# Side-chain replacements in a minibinder against CsoR

The target was the copper-sensing transcriptional repressor CsoR from Actinomycetes.

Target sequence: MIVRTPTPGATTMPSTPTAPGPSDHGYISDKDRYLARLKRIEGQARGIHRMIDEDSYCIDILTQISALTSALENVALGLLDDHLRHCVVDAARAGGPEATEKLDEASRAIARLIKS

Starting binder sequence: PPSSAARRARRKVKREIRRAWRRIRARGPSFKNRIGLRILKYLMIAAEAFDDEAELRRRLRSLRRLIRQFD

Co-folded model of the target and the binder:
Amino acid sequence: MIVRTPTPGATTMPSTPTAPGPSDHGYISDKDRYLARLKRIEGQARGIHRMIDEDSYCIDILTQISALTSALENVALGLLDDHLRHCVVDAARAGGPEATEKLDEASRAIARLIKS
Amino acid sequence: PPSSAARRARRKVKREIRRAWRRIRARGPSFKNRIGLRILKYLMIAAEAFDDEAELRRRLRSLRRLIRQFD
């Protein structure tokens, strides 16, 4: 059985495009979107398990693994966007030595991620 | 209001970010490179937010260190 990848949900913000403010449901909606994407990724992993169990052609399995990897990477990039937005933009707007420290911390953490 | 020195520093930081962007984009769409492009996007936002020459020069140094990870 070939696992069909569902169309991912939109990565854009909800119909309220302004910066998040108090009571903006965007934060809750963003969490739910990540959880839904991860639920779909769980299904993809189970599909790969079935393909191996059924002795599917190796190249077809590798294709599905590549698709799963890409789906996970897209979740990671979305999480990175959210993290960088909060860490860099909010700190830069506040200014001063605290903002500089947060930007340096973010740079070091990401450098470690890239090296792995 | 930013000083002339701060404006010149900002332009230099932004040029370095754009140069790094072109270089990383030319390497293809690998996950590492996609992370790099996200970082450069947010460094550009940060560079536009700073009005202080010393801070802009610090950002330039950080940018240079980060870009070496993509060599």

All structures and binding changes came from computational prediction of each variant's interface, not from measurement.

## I to M at position 39

The mutant with I to M at position 39 showed better predicted binding. In the binder's second helix, isoleucine had touched target I110, while methionine reached both I110 and S107. Its longer, flexible, nonpolar chain probably fitted this stretch of target helix better. This mutant became the working design.

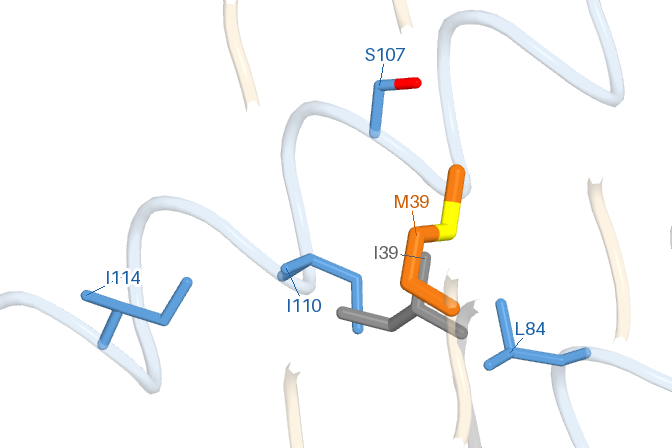
I to M at position 39, with the old side chain gray, the new one orange, and target L84, S107, I110 and I114 blue. Each close-up shows one of several predicted models, with close polar atoms joined by dashes; some don't hold up in repeat predictions, and the text doesn't count them.

## F to Y at position 70

When F to Y at position 70 was introduced, predicted binding was about the same. Either ring, projecting from the binder's third helix, rested against target I114, so the added hydroxyl apparently offered little. The working design kept F70.

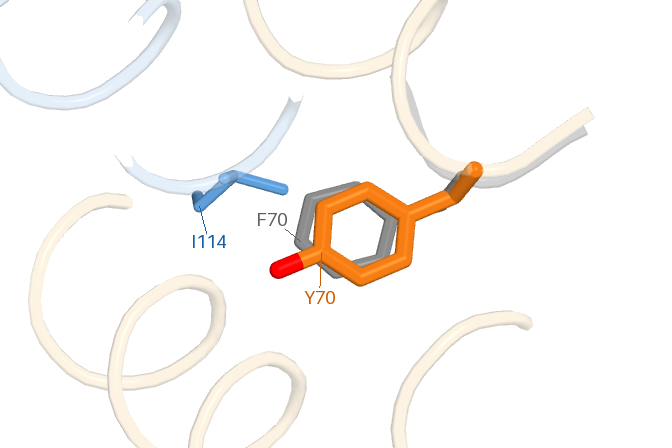
F to Y at position 70, beside target I114.

## Y to Q at position 42

For Y to Q at position 42, the computed verdict was unfavorable. This second-helix tyrosine had hydrogen-bonded to target D81 and lain against D81, L84, R85 and V88. Glutamine retained only L84, suggesting that a polar amide could not substitute for a broad ring tipped with a hydroxyl. Tyrosine stayed.

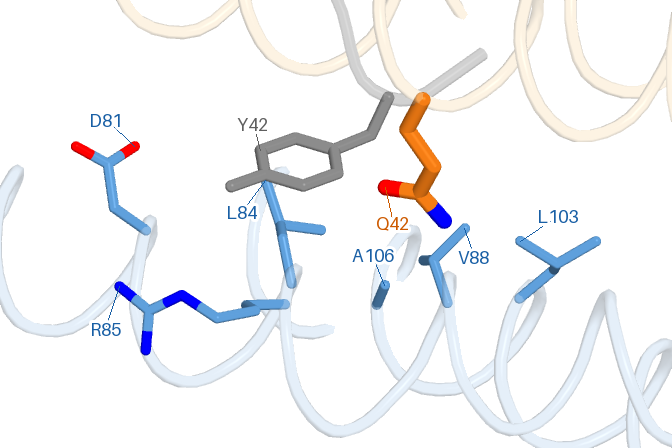
Y to Q at position 42, with target D81, L84, R85 and V88.

## K to M at position 32

With K to M at position 32, modelled binding worsened. Both side chains reached target I114 from the second helix, but binder I35 lost its own contact with I114 in the mutant. The cost may therefore have come through a neighbor, and the replacement was dropped.

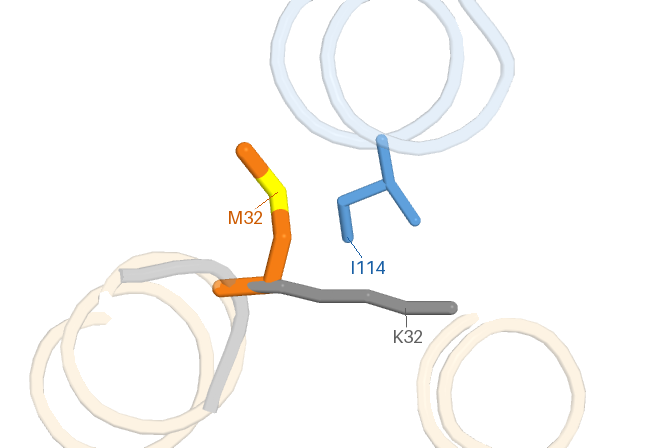
K to M at position 32, next to target I114.

## M to R at position 39

Modelling M to R at position 39 suggested far poorer binding. Methionine had nestled against target S107 and I110, whereas the arginine mutant could not be placed reliably on the target. A charged group was probably ill suited to a site that had accommodated nonpolar isoleucine and methionine. The working design kept M39.

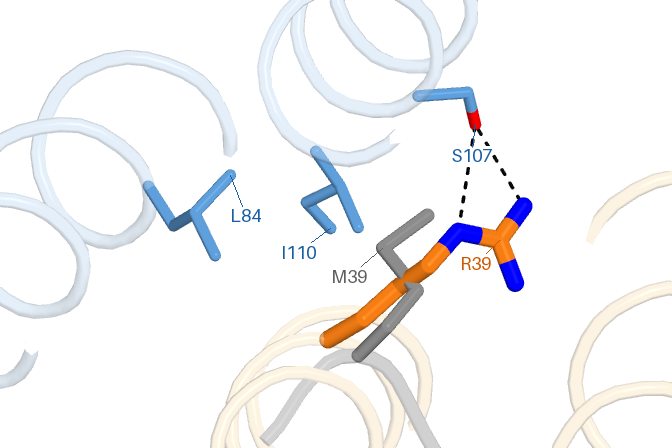
M to R at position 39, with target L84, S107 and I110.

## L to Y at position 43

The mutant with L to Y at position 43 showed stronger predicted binding. Leucine had made no lasting target contact from the second helix, but tyrosine reached target L103. The binder shifted, bringing its M39 against target A106 and its Q69 into a hydrogen bond with the backbone of target S107. Binder R59 gained a hydrogen bond to target T100 but lost its salt bridge with D104.

The larger ring and the new seating together appeared to outweigh the losses. This mutant became the working design.

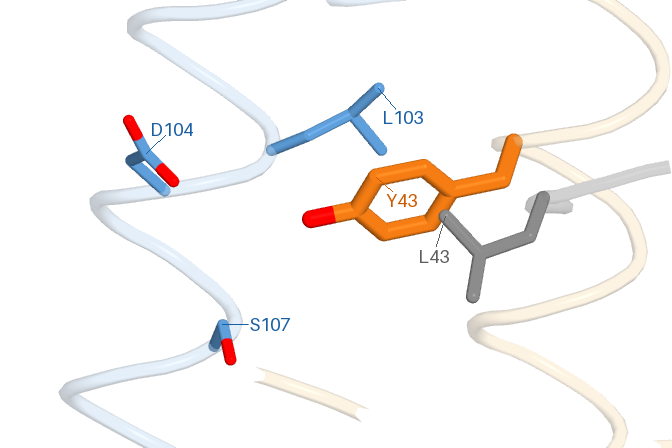
L to Y at position 43, near target L103, D104 and S107.

## A to W at position 46

When A to W at position 46 was introduced, the prediction was impaired binding. The second-helix alanine had only grazed the target, while tryptophan pressed against target C87, V88, A91, A99 and L103. However, binder Q69 lost its hydrogen bond to the backbone of target S107. The bulky ring may have gained local contact at the expense of the overall fit, and it was not retained.

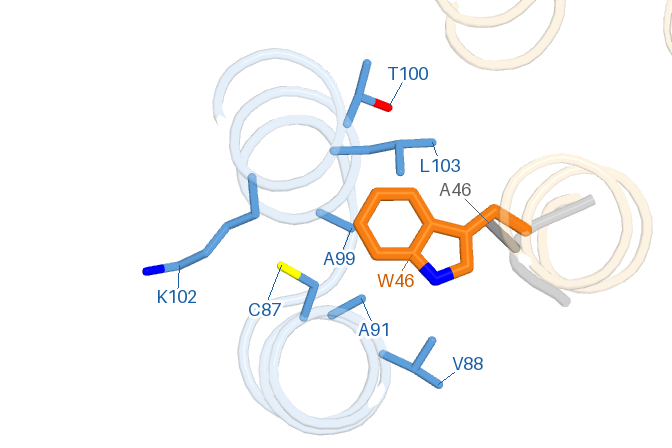
A to W at position 46, among target C87, V88, A91, A99 and L103.

## Y to D at position 42

For Y to D at position 42, the computed verdict was strongly unfavorable. Tyrosine had spanned target D81, L84, R85, V88 and V89; with aspartate, no dependable bound arrangement emerged. As with glutamine, losing the ring probably hurt, and a negative charge near target D81 may have deepened the penalty. Tyrosine again stayed.

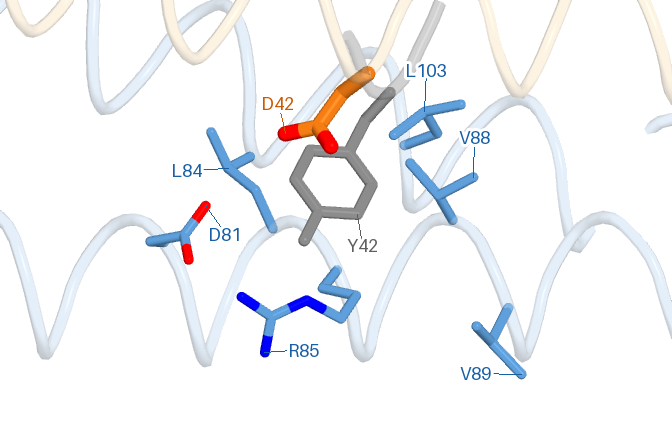
Y to D at position 42, with target D81, L84, R85, V88 and V89.

## R to N at position 59

With R to N at position 59, modelled binding held roughly steady. Arginine in the third helix had hydrogen-bonded to target T100, whereas asparagine merely brushed T100 and L103. That hydrogen bond seemed dispensable, but the replacement offered no advantage and was left out.

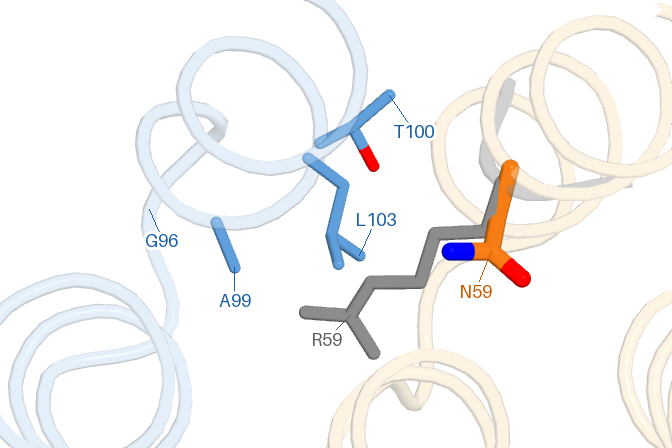
R to N at position 59, near target T100 and L103.

## F to M at position 31 and A to S at position 46

Modelling F to M at position 31 together with A to S at position 46 suggested poorer binding. Both lay in the second helix. Phenylalanine had covered target E73, A76 and L77, and methionine gave up A76. Serine kept only a glancing contact with target L103, where alanine had also skimmed V88, A92 and A99.

Either the lost ring or a hydroxyl in nonpolar surroundings could have been responsible, since neither replacement was tried alone. Both were dropped.

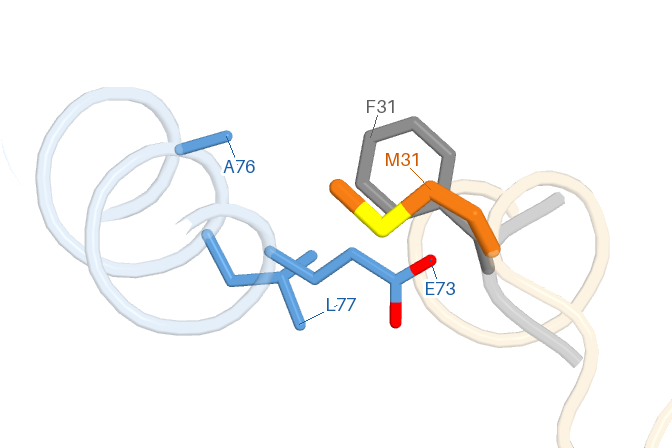
F to M at position 31, with target E73, A76 and L77.

## I to V at position 45

The mutant with I to V at position 45 showed weaker predicted binding. Isoleucine in the second helix had met target V89; the shorter valine met V88 instead, and the binder moved. Binder I35 lost target I110, and binder M39 lost target A106 and S107, although other contacts formed. Isoleucine's extra reach may have helped seat the helix, and the working design retained it.

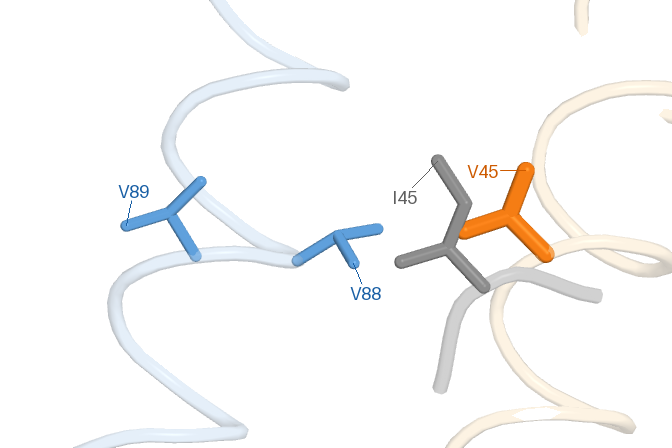
I to V at position 45, beside target V88 and V89.

## R to A at position 25 and Q to L at position 69

When R to A at position 25 and Q to L at position 69 were introduced together, the prediction was improved binding. Position 25, in the first helix, made no consistent target contact before or after. In the third helix, glutamine had hydrogen-bonded to target S107 and touched A111, whereas leucine lay against A111, I114 and K115 as the binder shifted.

Nonpolar packing by leucine was a plausible cause, though the two replacements were never separated. Binder I35 and M39 lost the same contacts as in the valine mutant, so those losses alone could not account for an outcome. Both replacements entered the working design.

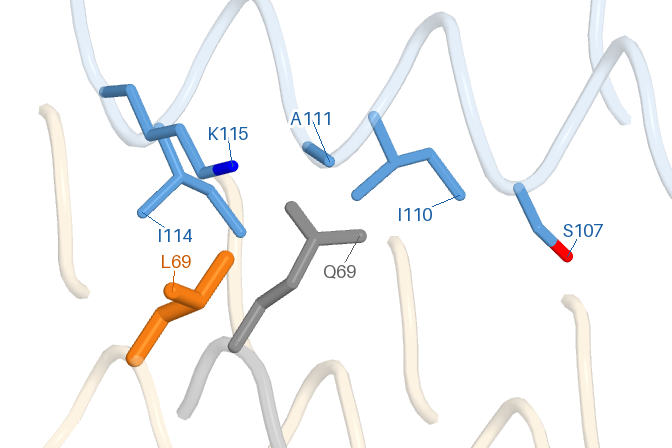
Q to L at position 69, with target S107, A111, I114 and K115.

## R to I at position 38

For R to I at position 38, the computed verdict was favorable. Arginine in the second helix had touched target L77 and hydrogen-bonded to its backbone. Isoleucine fitted against both L77 and L80, while binder Y42 left target L103 and A106 to hydrogen-bond with D81 again. A compact nonpolar side chain probably suited the two leucines and may have made room for the tyrosine. The replacement was carried forward.

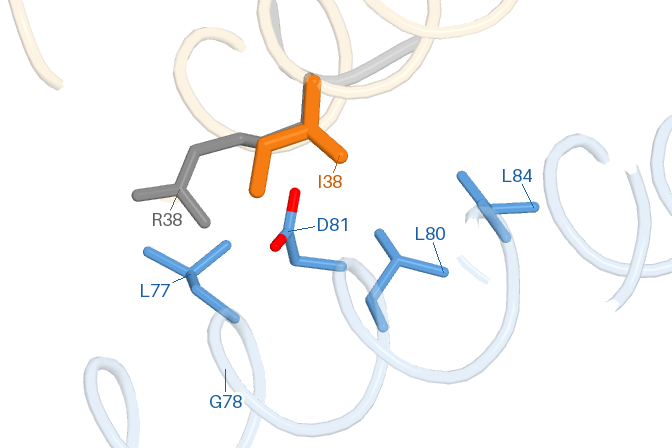
R to I at position 38, near target L77, L80 and D81.

## L to W at position 69

With L to W at position 69, modelled binding worsened sharply. Tryptophan kept target A111 but lost I114 and K115, and binder L66 came away from target S107, I110 and A111. The ring was probably too bulky to let the third helix lie close, so leucine stayed.

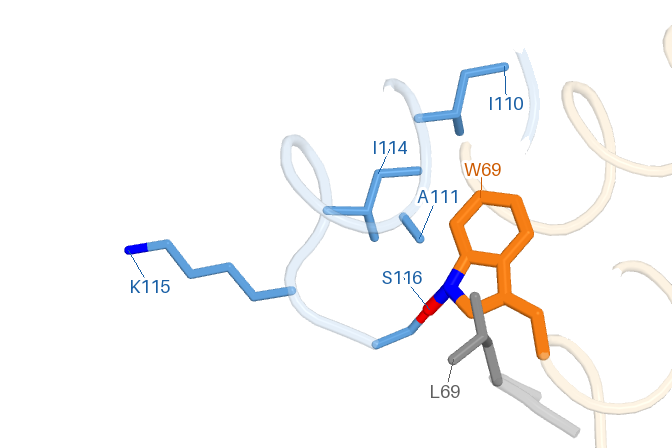
L to W at position 69, with target I110, A111, I114 and K115.

## R to H at position 59

Modelling R to H at position 59 suggested essentially unchanged binding. By this stage, arginine again touched target L103 and formed a salt bridge with D104. Histidine instead hydrogen-bonded to target T100, and the binder shifted, trading contacts elsewhere. Like the asparagine result, this implied a tolerant position. The working design kept R59.

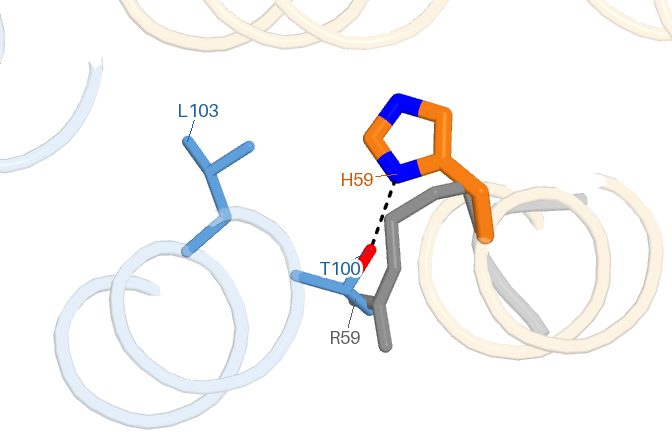
R to H at position 59, with target T100 and L103 and the old binder superimposed on the new pose.

## S to P at position 4

The mutant with S to P at position 4 showed about the same predicted binding. Neither residue engaged the target steadily. Proline often disrupts helices, but was perhaps tolerated so near the start of the first helix. The replacement was not adopted.

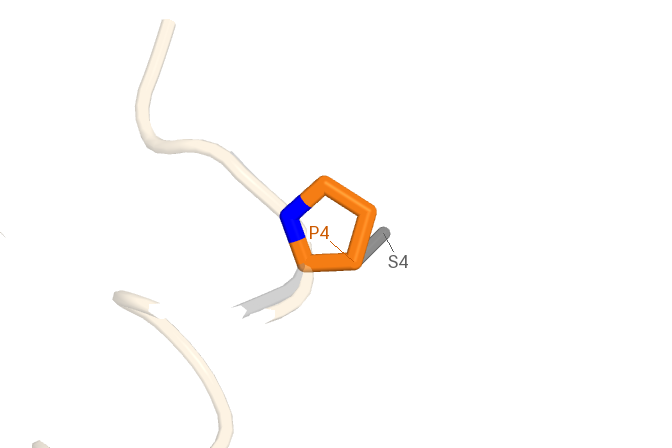
S to P at position 4, with the old binder superimposed on the new pose and no target residue near enough to draw.

## The final design

The best design combined R to A at position 25, R to I at 38, I to M at 39, L to Y at 43 and Q to L at 69. Its predicted binding was far better than that of the start, and its interface was modelled with confidence.

Final binder sequence: PPSSAARRARRKVKREIRRAWRRIAARGPSFKNRIGLIMLKYYMIAAEAFDDEAELRRRLRSLRRLIRLFD

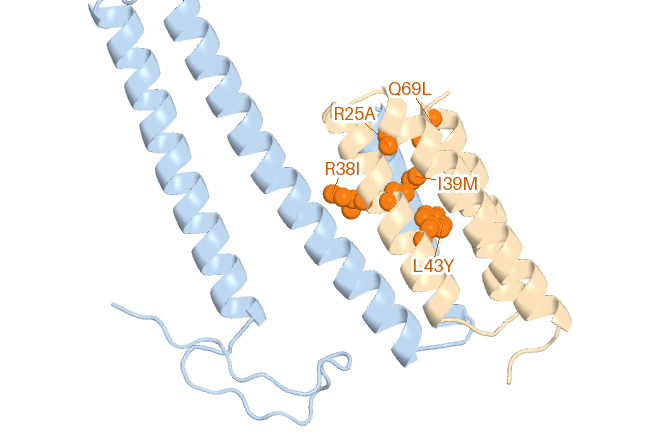
The final complex, with the target pale blue, the binder pale orange, and side chains that differ from the start as orange spheres.

## What the predictions favored against CsoR

The predictions favored two binder helices presenting well-fitted, largely nonpolar side chains. On the second helix, these were I38 against target L77 and L80, and M39 against target I110. Binder Y42 supplied a ring for target L84, R85 and V88 along with hydrogen bonding to D81. Tyrosine was also preferred to leucine at binder position 43, where it ultimately hydrogen-bonded to target S107, and isoleucine to valine at 45. On the third helix, L66, L69 and an aromatic ring at 70 covered the target face from S107 to K115, while position 59 accepted different polar residues.

The predictions disfavored arginine at binder position 39, glutamine or especially aspartate at 42, methionine in place of K32, and tryptophan at 46 or 69. Added nonpolar surface appeared to help only where it fitted the available space and let the rest of the interface settle against the target.